Student: What is the starting design, and how does it sit?

Tutor: It is a 65-residue minibinder against the RNA polymerase subunit sigma-70 from Bacteroidota, possibly just one domain of it. Every structure and every outcome here is computed, not measured.

Student: These are the sequences.

Target: MEGCIRKESKAQETLYKAYFGYALSVALLYSNSRDEAVETVDDSFMKVFSEIARFNPAQSFKGWLRKIVINTAIDRIRRNSRNRLLQEELPDWIPNDTPGVESSLSAGEIAAMLGNLPHIHKTVFCLFDIEGYSHEEISKKLKIPESTSRVYLTRARKRMRELYEYNFNHKPGRS

Starting binder: MSEMERLKAQASEIAREAVREAGSEEEAYRKARIRSKEMLASQGIDPVPTIDAGLWFAMDPVITQ

Structure prediction before any mutation:
Amino acid sequence: MEGCIRKESKAQETLYKAYFGYALSVALLYSNSRDEAVETVDDSFMKVFSEIARFNPAQSFKGWLRKIVINTAIDRIRRNSRNRLLQEELPDWIPNDTPGVESSLSAGEIAAMLGNLPHIHKTVFCLFDIEGYSHEEISKKLKIPESTSRVYLTRARKRMRELYEYNFNHKPGRS
Amino acid sequence: MSEMERLKAQASEIAREAVREAGSEEEAYRKARIRSKEMLASQGIDPVPTIDAGLWFAMDPVITQ
């Protein structure tokens, strides 16, 4: 962190390399392809470099970066709204599910479950239940009515519960 | 117990407290997600969205009961 303030070019490269994988894992949840996710990450890091001098190091850097990546992804979603057909597909290159399916859902399984939702439903679920935005905030971010945000959330939750029960009920709790 | 199973247990307790304090399901969800994020941050755990989603699955059945 401090190196970025004093020796920009090397510190920026080091920071980018250190956090690229994390930022990509966030961006992939809001993207239709890995190429789109990488572009989102690169755009996000341009913002990071311009704002990092104001970052409070007593707070989580990854938490701060996460918000920047999500907001960048949402801006790209809104820009690409006229290409709606592409926003509903799970990217083919997403790694297959990881082997951690025995007692709890893995990151890959959760991403696959989210990929079973229409892109807009998944986006509302992630913004509301995962990130904690209100329906009013989601309405402003996505340019949809609050009532529509509530409907998408209800549908998304129902689908996620169905997928979770199927995956989890075949393997009773192990503890 | 795996680290994820331990985090899920903590999230379930957070959800139980949120239900007792909230006047509605949506208020309980809001309280629970804020506190689960604070819990992860306090433990220095990376705030990966899929971890947060995993915790939501632990909290959801507690809130909807």

Tutor: The binder docks through helix 2, helix 3 and the loop between them. On helix 3, its Trp56 and Phe57 rest against a largely hydrophobic target surface including Phe125, Met113 and Met160. Its Glu26, Asp46, Asp52 and Asp60 pair with the target's Arg157, Lys62, Arg66 and Arg161, respectively. Each design is compared with the incumbent, the best so far. Mutations are always in the binder, and the partners they touch belong to the target.

Student: Glu5, on helix 1, grazes Ser103 and Arg174. Trp56 packs on Phe125, Asp129 and Arg157, and hydrogen-bonds to Asp129. Will the target be bound less tightly after Glu5 to Arg with Trp56 to Tyr?

Tutor: Yes, less tightly, the prediction says. Arg5 finds no steady partner, and Tyr56 loses the hydrogen bond and the Arg157 contact. This design alone cannot apportion the blame.

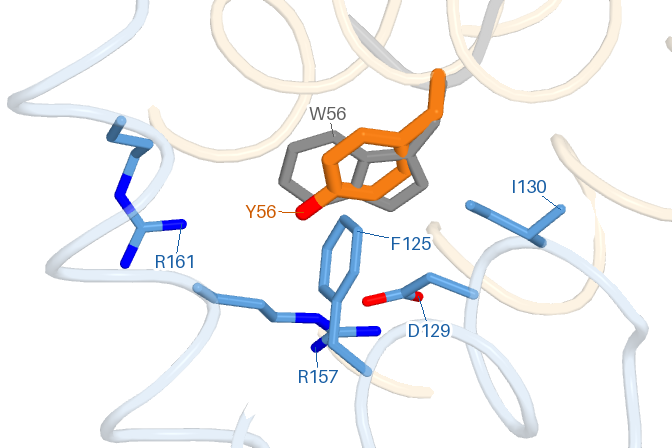
Trp56 to Tyr near the target's Phe125, Asp129 and Arg157, with the old side chain gray, the new one orange and target residues blue. Throughout, dashed lines are the polar contacts of just the one model drawn; only those that persist from model to model count as bonds in the text.

Student: What does Trp56 to Tyr alone do to binding, given those same three partners?

Tutor: It weakens predicted binding. Tyrosine again packs only on Phe125 and Asp129, without the hydrogen bond. The smaller ring probably covers too little of the site in this pose.

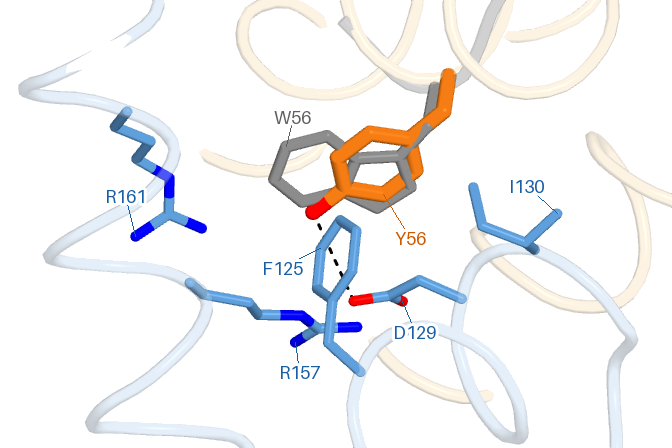
Trp56 to Tyr beside the target's Phe125, Asp129 and Arg157.

Student: Arg33, on helix 2, hydrogen-bonds to the Phe128 backbone and packs on Gly132, while Asp52 pairs with Arg66. Are Arg33 to Lys and Asp52 to Phe worth it?

Tutor: Probably not; binding is predicted to fall. Lys33 keeps the hydrogen bond but packs on Asp129, and Phe52 trades the salt bridge for contact with Ile130. Either mutation could be responsible.

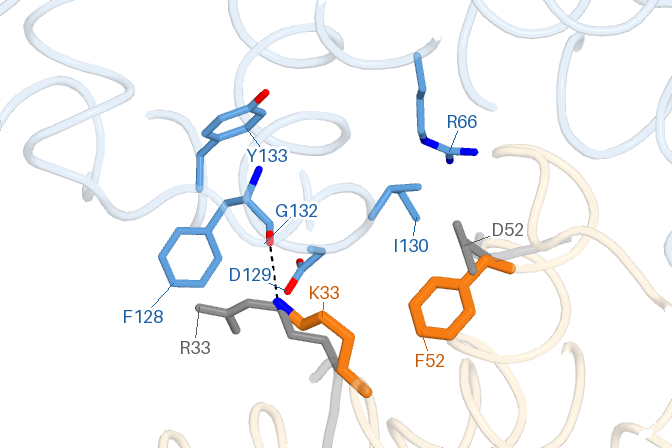
Arg33 to Lys and Asp52 to Phe, with the target's Arg66, Phe128, Asp129 and Ile130.

Student: Tyr29, on helix 2, lies against Arg157 and hydrogen-bonds to Arg161. In which direction does Tyr29 to Ala push binding?

Tutor: Downward, as modelled. Alanine only brushes Arg157. Tyrosine likely suits these arginines because it offers one a flat ring and the other a hydroxyl.

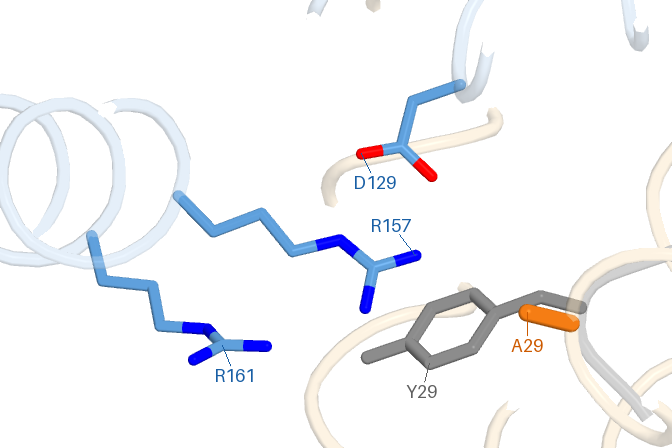
Tyr29 to Ala near the target's Arg157 and Arg161.

Student: Pro47, in the loop, packs on Lys62, and its backbone hydrogen-bonds to Tyr22 and Arg66. Asp60 pairs with Arg161. Will Pro47 to Ala with Asp60 to Glu loosen binding?

Tutor: Yes, and the predicted loss is large. Ala47 retains only the Arg66 bond, while Glu60 keeps its salt bridge and packs on Arg161. Losing proline's rigidity may unsettle the loop, but the two effects are not separated.

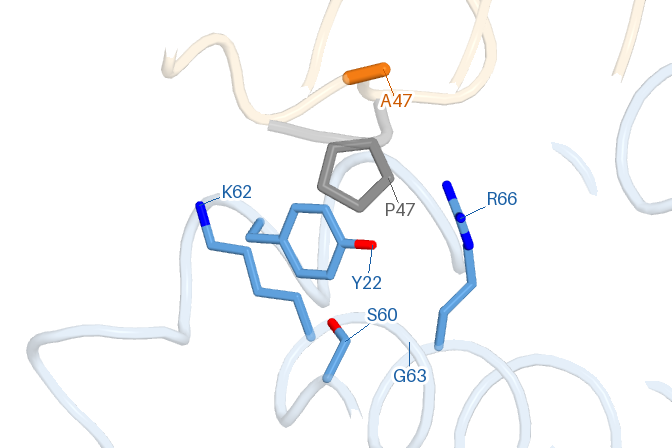
Pro47 to Ala with the target's Tyr22, Lys62 and Arg66.

Student: Glu5 only skims Ser103 and Arg174. What does Glu5 to Arg do by itself?

Tutor: Nothing notable; predicted binding holds steady. Arg5 makes no lasting contact, so this position seems peripheral. That fits Tyr56 causing the loss when the two were combined.

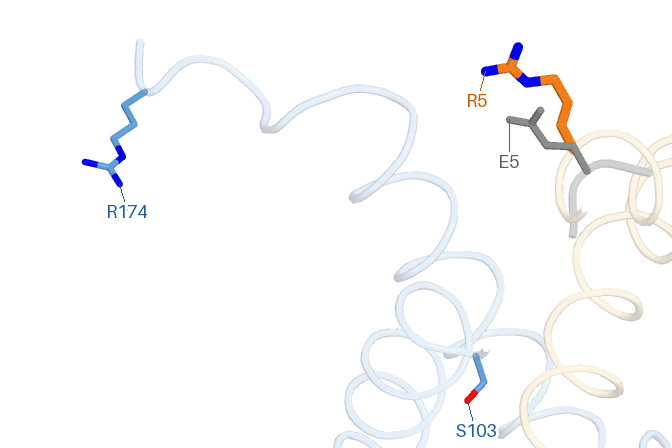
Glu5 to Arg near the target's Ser103 and Arg174.

Student: Back to Arg33, with its Phe128 backbone bond and Gly132 contact. Is Arg33 to Phe worth it?

Tutor: Not for binding; no change is expected. The ring lies along Ile130, Glu131 and Gly132, and that packing may offset the lost hydrogen bond.

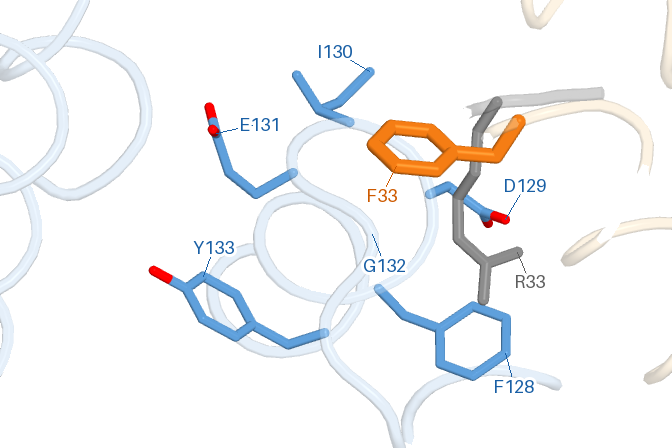
Arg33 to Phe with the target's Phe128, Ile130, Glu131 and Gly132.

Student: Starting from that same arginine against Phe128 and Gly132, which way does Arg33 to His push binding?

Tutor: Upward in the prediction, making this the incumbent. His33 packs on Glu131 and Gly132 and hydrogen-bonds to the Glu131 backbone. It plausibly succeeds by combining a ring with a polar nitrogen. The binder's Pro49 also shifts contact from Arg66 to Ser25.

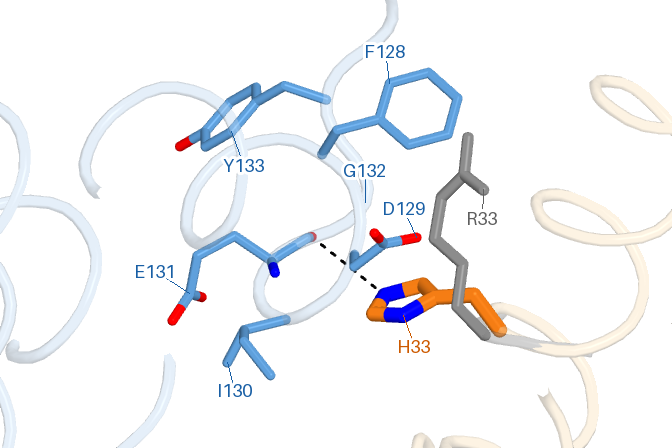
Arg33 to His with the target's Phe128, Glu131 and Gly132.

Student: Asp46, in the loop, packs and pairs with Lys62. Gly54, on helix 3, has no steady partner. Will the target be held less tightly after Asp46 to Glu with Gly54 to Asn?

Tutor: No, more tightly by prediction, and both join His33 in the incumbent. Glu46 preserves the Lys62 contacts. Asn54 packs on Ser104 and Leu105 and hydrogen-bonds to the Leu105 backbone. Elsewhere, the binder's Pro49 regains Arg66 and its Thr50 leaves Ala107. Reaching a new target loop is an attractive explanation, though neither mutation is isolated.

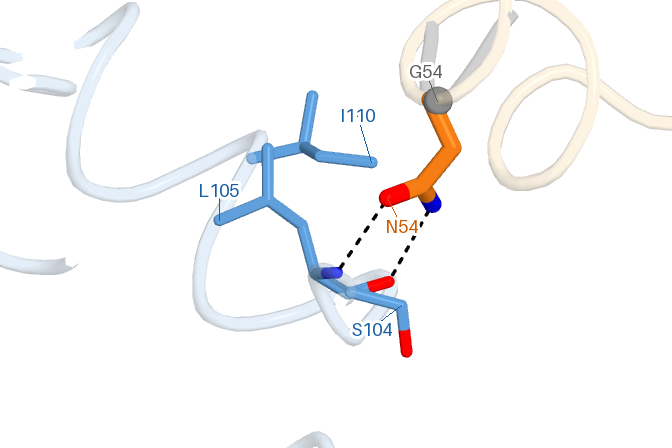
Gly54 to Asn beside the target's Ser104 and Leu105.

Student: Val48, in the loop, rests on Tyr22. What does Val48 to Asp do to binding?

Tutor: Predicted binding stays about level, so the incumbent stands. Asp48 merely grazes Arg66, and the binder's Pro47 loses its backbone bond to that arginine. Neither this bond nor the Tyr22 packing appears essential.

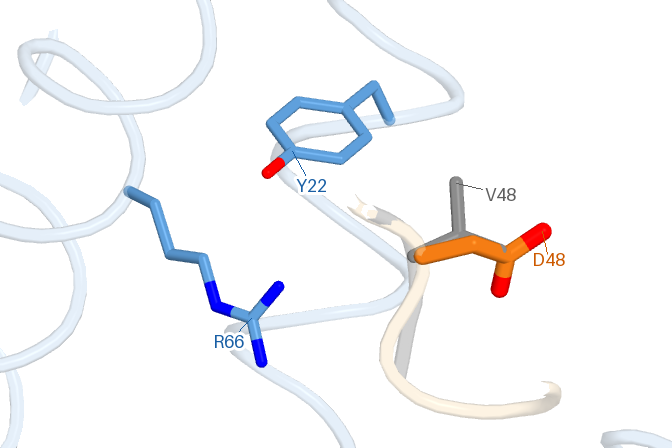
Val48 to Asp near the target's Tyr22 and Arg66.

Student: Pro49 opens helix 3, nestled against Val26, Leu29 and Arg66. Is Pro49 to Lys worth it?

Tutor: Probably not; weaker binding is expected. Lysine keeps only Leu29, the binder's Pro47 and Val48 lose contacts, and its His33 shifts. Proline favors the start of a helix, and its compact ring probably fits this partly greasy spot better.

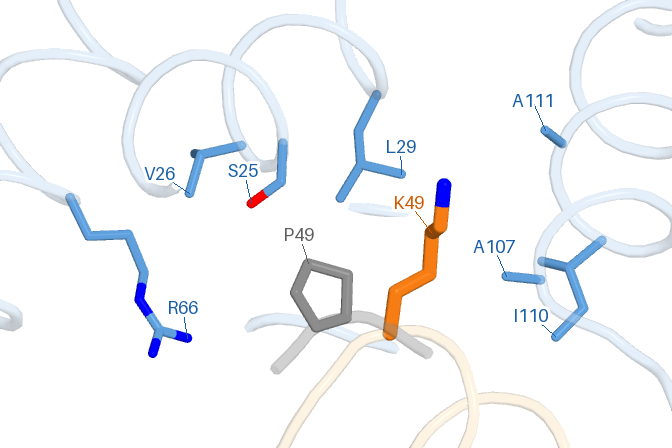
Pro49 to Lys with the target's Val26, Leu29 and Arg66.

Student: Asp52, on helix 3, still forms its salt bridge with Arg66. In which direction does Asp52 to Met push binding?

Tutor: Upward, as computed, and Met52 is carried forward. It packs on Ile130. The binder's His33 gains Ile130 packing and a bond to the Asp129 backbone, while its Lys37 moves away from the like-charged Arg66 and bonds to the Glu131 backbone. These gains apparently outweigh losses that include the salt bridges to Arg66 and Lys62. Phe52 reached Ile130 too, but came with Lys33, so the comparison is unclear.

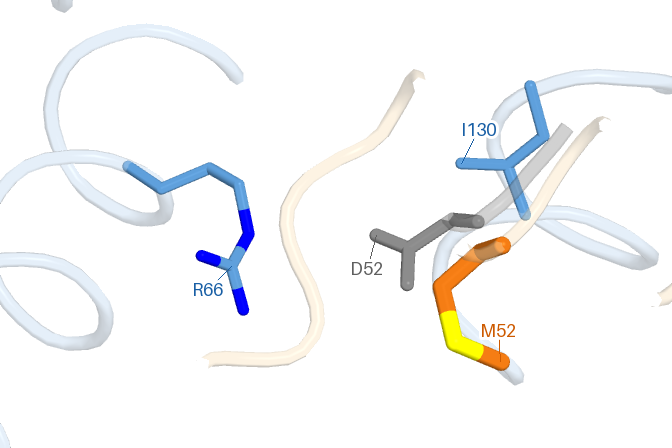
Asp52 to Met with the target's Arg66 and Ile130.

Student: Glu5 now brushes Ser103, and Pro49 touches Leu29, Arg66 and Ile130. Will Glu5 to Asp with Pro49 to Val loosen binding?

Tutor: Yes, looser binding is predicted. Asp5 gains a hydrogen bond to Ser103, but Val49 holds only Leu29. That echoes Lys49, so I suspect the missing proline, without proof from this pair.

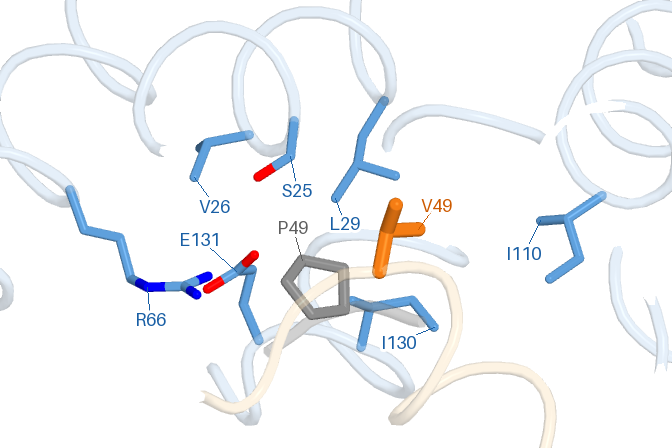
Pro49 to Val with the target's Leu29, Arg66 and Ile130.

Student: Pro47 now just grazes Arg66, and Phe57 sits among Leu105, Met113, Met160 and Tyr164. What do Pro47 to Arg and Phe57 to Trp do?

Tutor: They weaken modelled binding. Trp57 keeps those partners and adds Arg161. Arg47 pairs with Glu131 but brings positive charge close to Arg66, and the binder's Glu46 loses its links to Ser60 and Arg66. A disturbed loop could explain it, as could the bulkier ring.

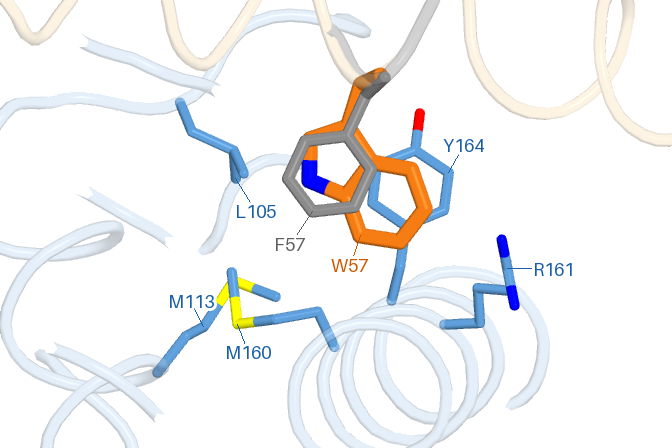
Phe57 to Trp among the target's Leu105, Met113, Met160, Arg161 and Tyr164.

Student: Arg30, on helix 2, packs on Phe128 and Ser134 and hydrogen-bonds to the Gly132 backbone. Is Arg30 to Glu worth it?

Tutor: Not for binding; little change is expected, and Arg30 stays. Glutamate hardly reaches Phe128. The contacts don't explain why losing so much costs so little.

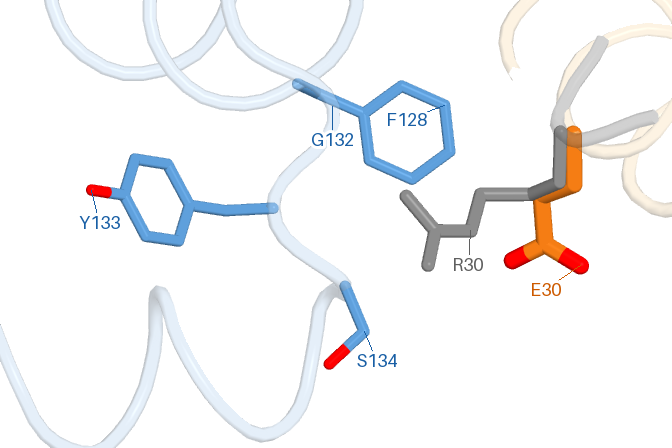
Arg30 to Glu near the target's Phe128, Gly132 and Ser134.

Student: Glu26 now pairs with Arg150, and Trp56 still touches Phe125, Asp129 and Arg157. Which way do Glu26 to Ala and Trp56 to Arg push binding?

Tutor: Sharply downward, by prediction. Ala26 has no steady partner. Arg56 pairs with Asp129, but gives up the Phe125 and Arg157 packing and sits near the positive Arg157 and Arg161. The binder's Tyr29 also loses its bond to Arg161. Repulsion and lost packing are plausible causes, alongside the missing Arg150 salt bridge.

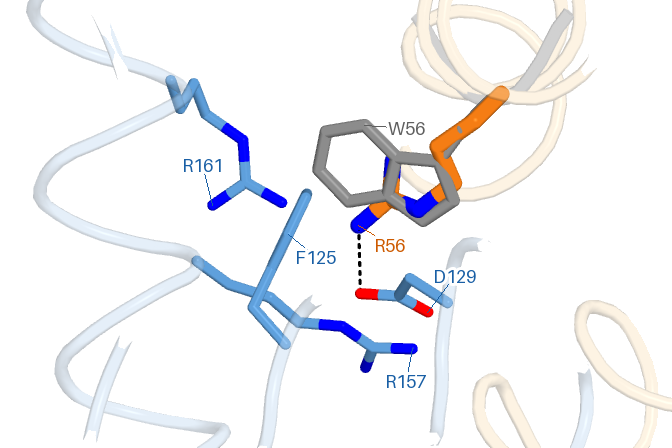
Trp56 to Arg with the target's Phe125, Asp129, Arg157 and Arg161.

Student: Phe57 packs on Leu105, Met113, Met160 and Tyr164. Will the target be bound less tightly after Phe57 to Tyr?

Tutor: No, about equally tightly in the prediction, so Phe57 remains. Tyrosine keeps those partners and hydrogen-bonds to the Met160 backbone, which the binder's Trp56 may help flank, since it gains Met160 packing. The ring probably does most of the work.

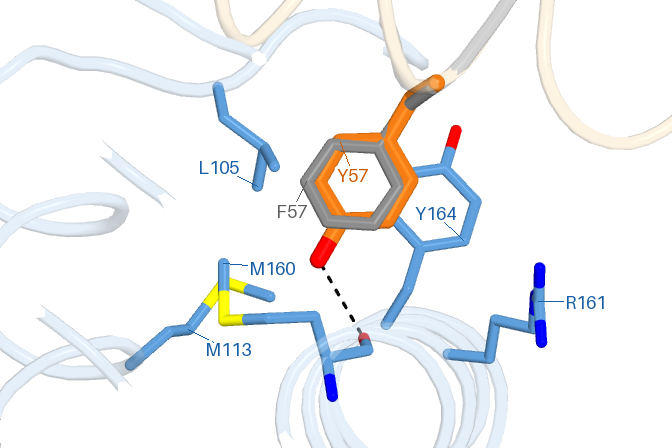
Phe57 to Tyr among the target's Leu105, Met113, Met160 and Tyr164.

Student: Trp56 packs on Phe125, Asp129 and Arg157, with its hydrogen bond to Asp129. What does Trp56 to Tyr do in this incumbent?

Tutor: Nothing notable; predicted binding holds, and Trp56 stays. Tyrosine again lacks the hydrogen bond, but this time it reaches Arg157. That suggests the packing matters more than the bond, and shows that a mutation's effect can depend on the surrounding design.

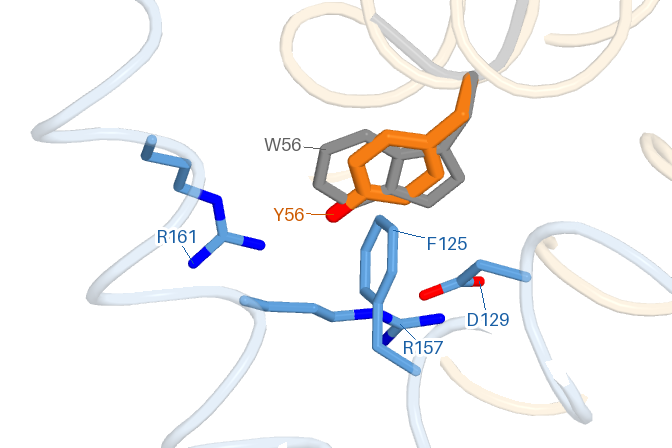
Trp56 to Tyr beside the target's Phe125, Asp129 and Arg157.

Student: Which design is best overall?

Tutor: The one carrying Arg33 to His, Asp46 to Glu, Asp52 to Met and Gly54 to Asn. It is predicted to bind far better than the start, with a confidently modelled interface.

Final binder: MSEMERLKAQASEIAREAVREAGSEEEAYRKAHIRSKEMLASQGIEPVPTIMANLWFAMDPVITQ

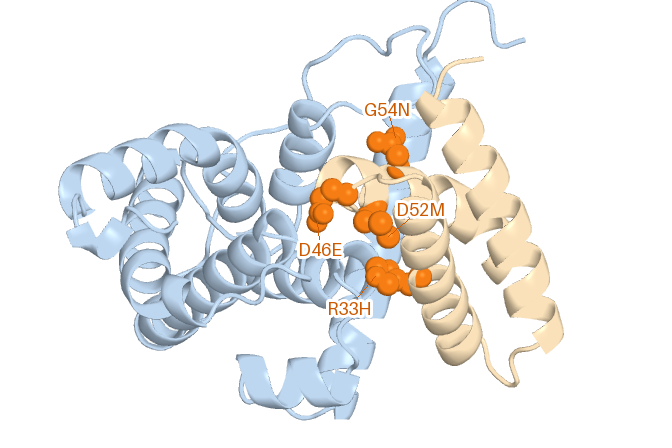
The final complex, with the target pale blue, the binder pale orange and side chains that differ from the start as orange spheres.

Student: So what does this target want from a binder?

Tutor: The predictions favor aromatic anchors: tryptophan at 56, covering the target's Phe125 and Arg157; phenylalanine or tyrosine at 57, against its Met113 and Met160; and tyrosine at 29, meeting its Arg157 and Arg161. They favor histidine at 33 and methionine at 52 around the target's Ile130, and proline at 49. Glu46 and Asn54 help as a pair.

On weaker evidence, from combined mutations, keep the binder's Pro47, Glu26 and Asp60. Binder positions 5, 30 and 48 tolerate the single changes tried. Avoid stripping away the rings, replacing the prolines, or placing positive charge beside the target's arginines, even where it gains a salt bridge.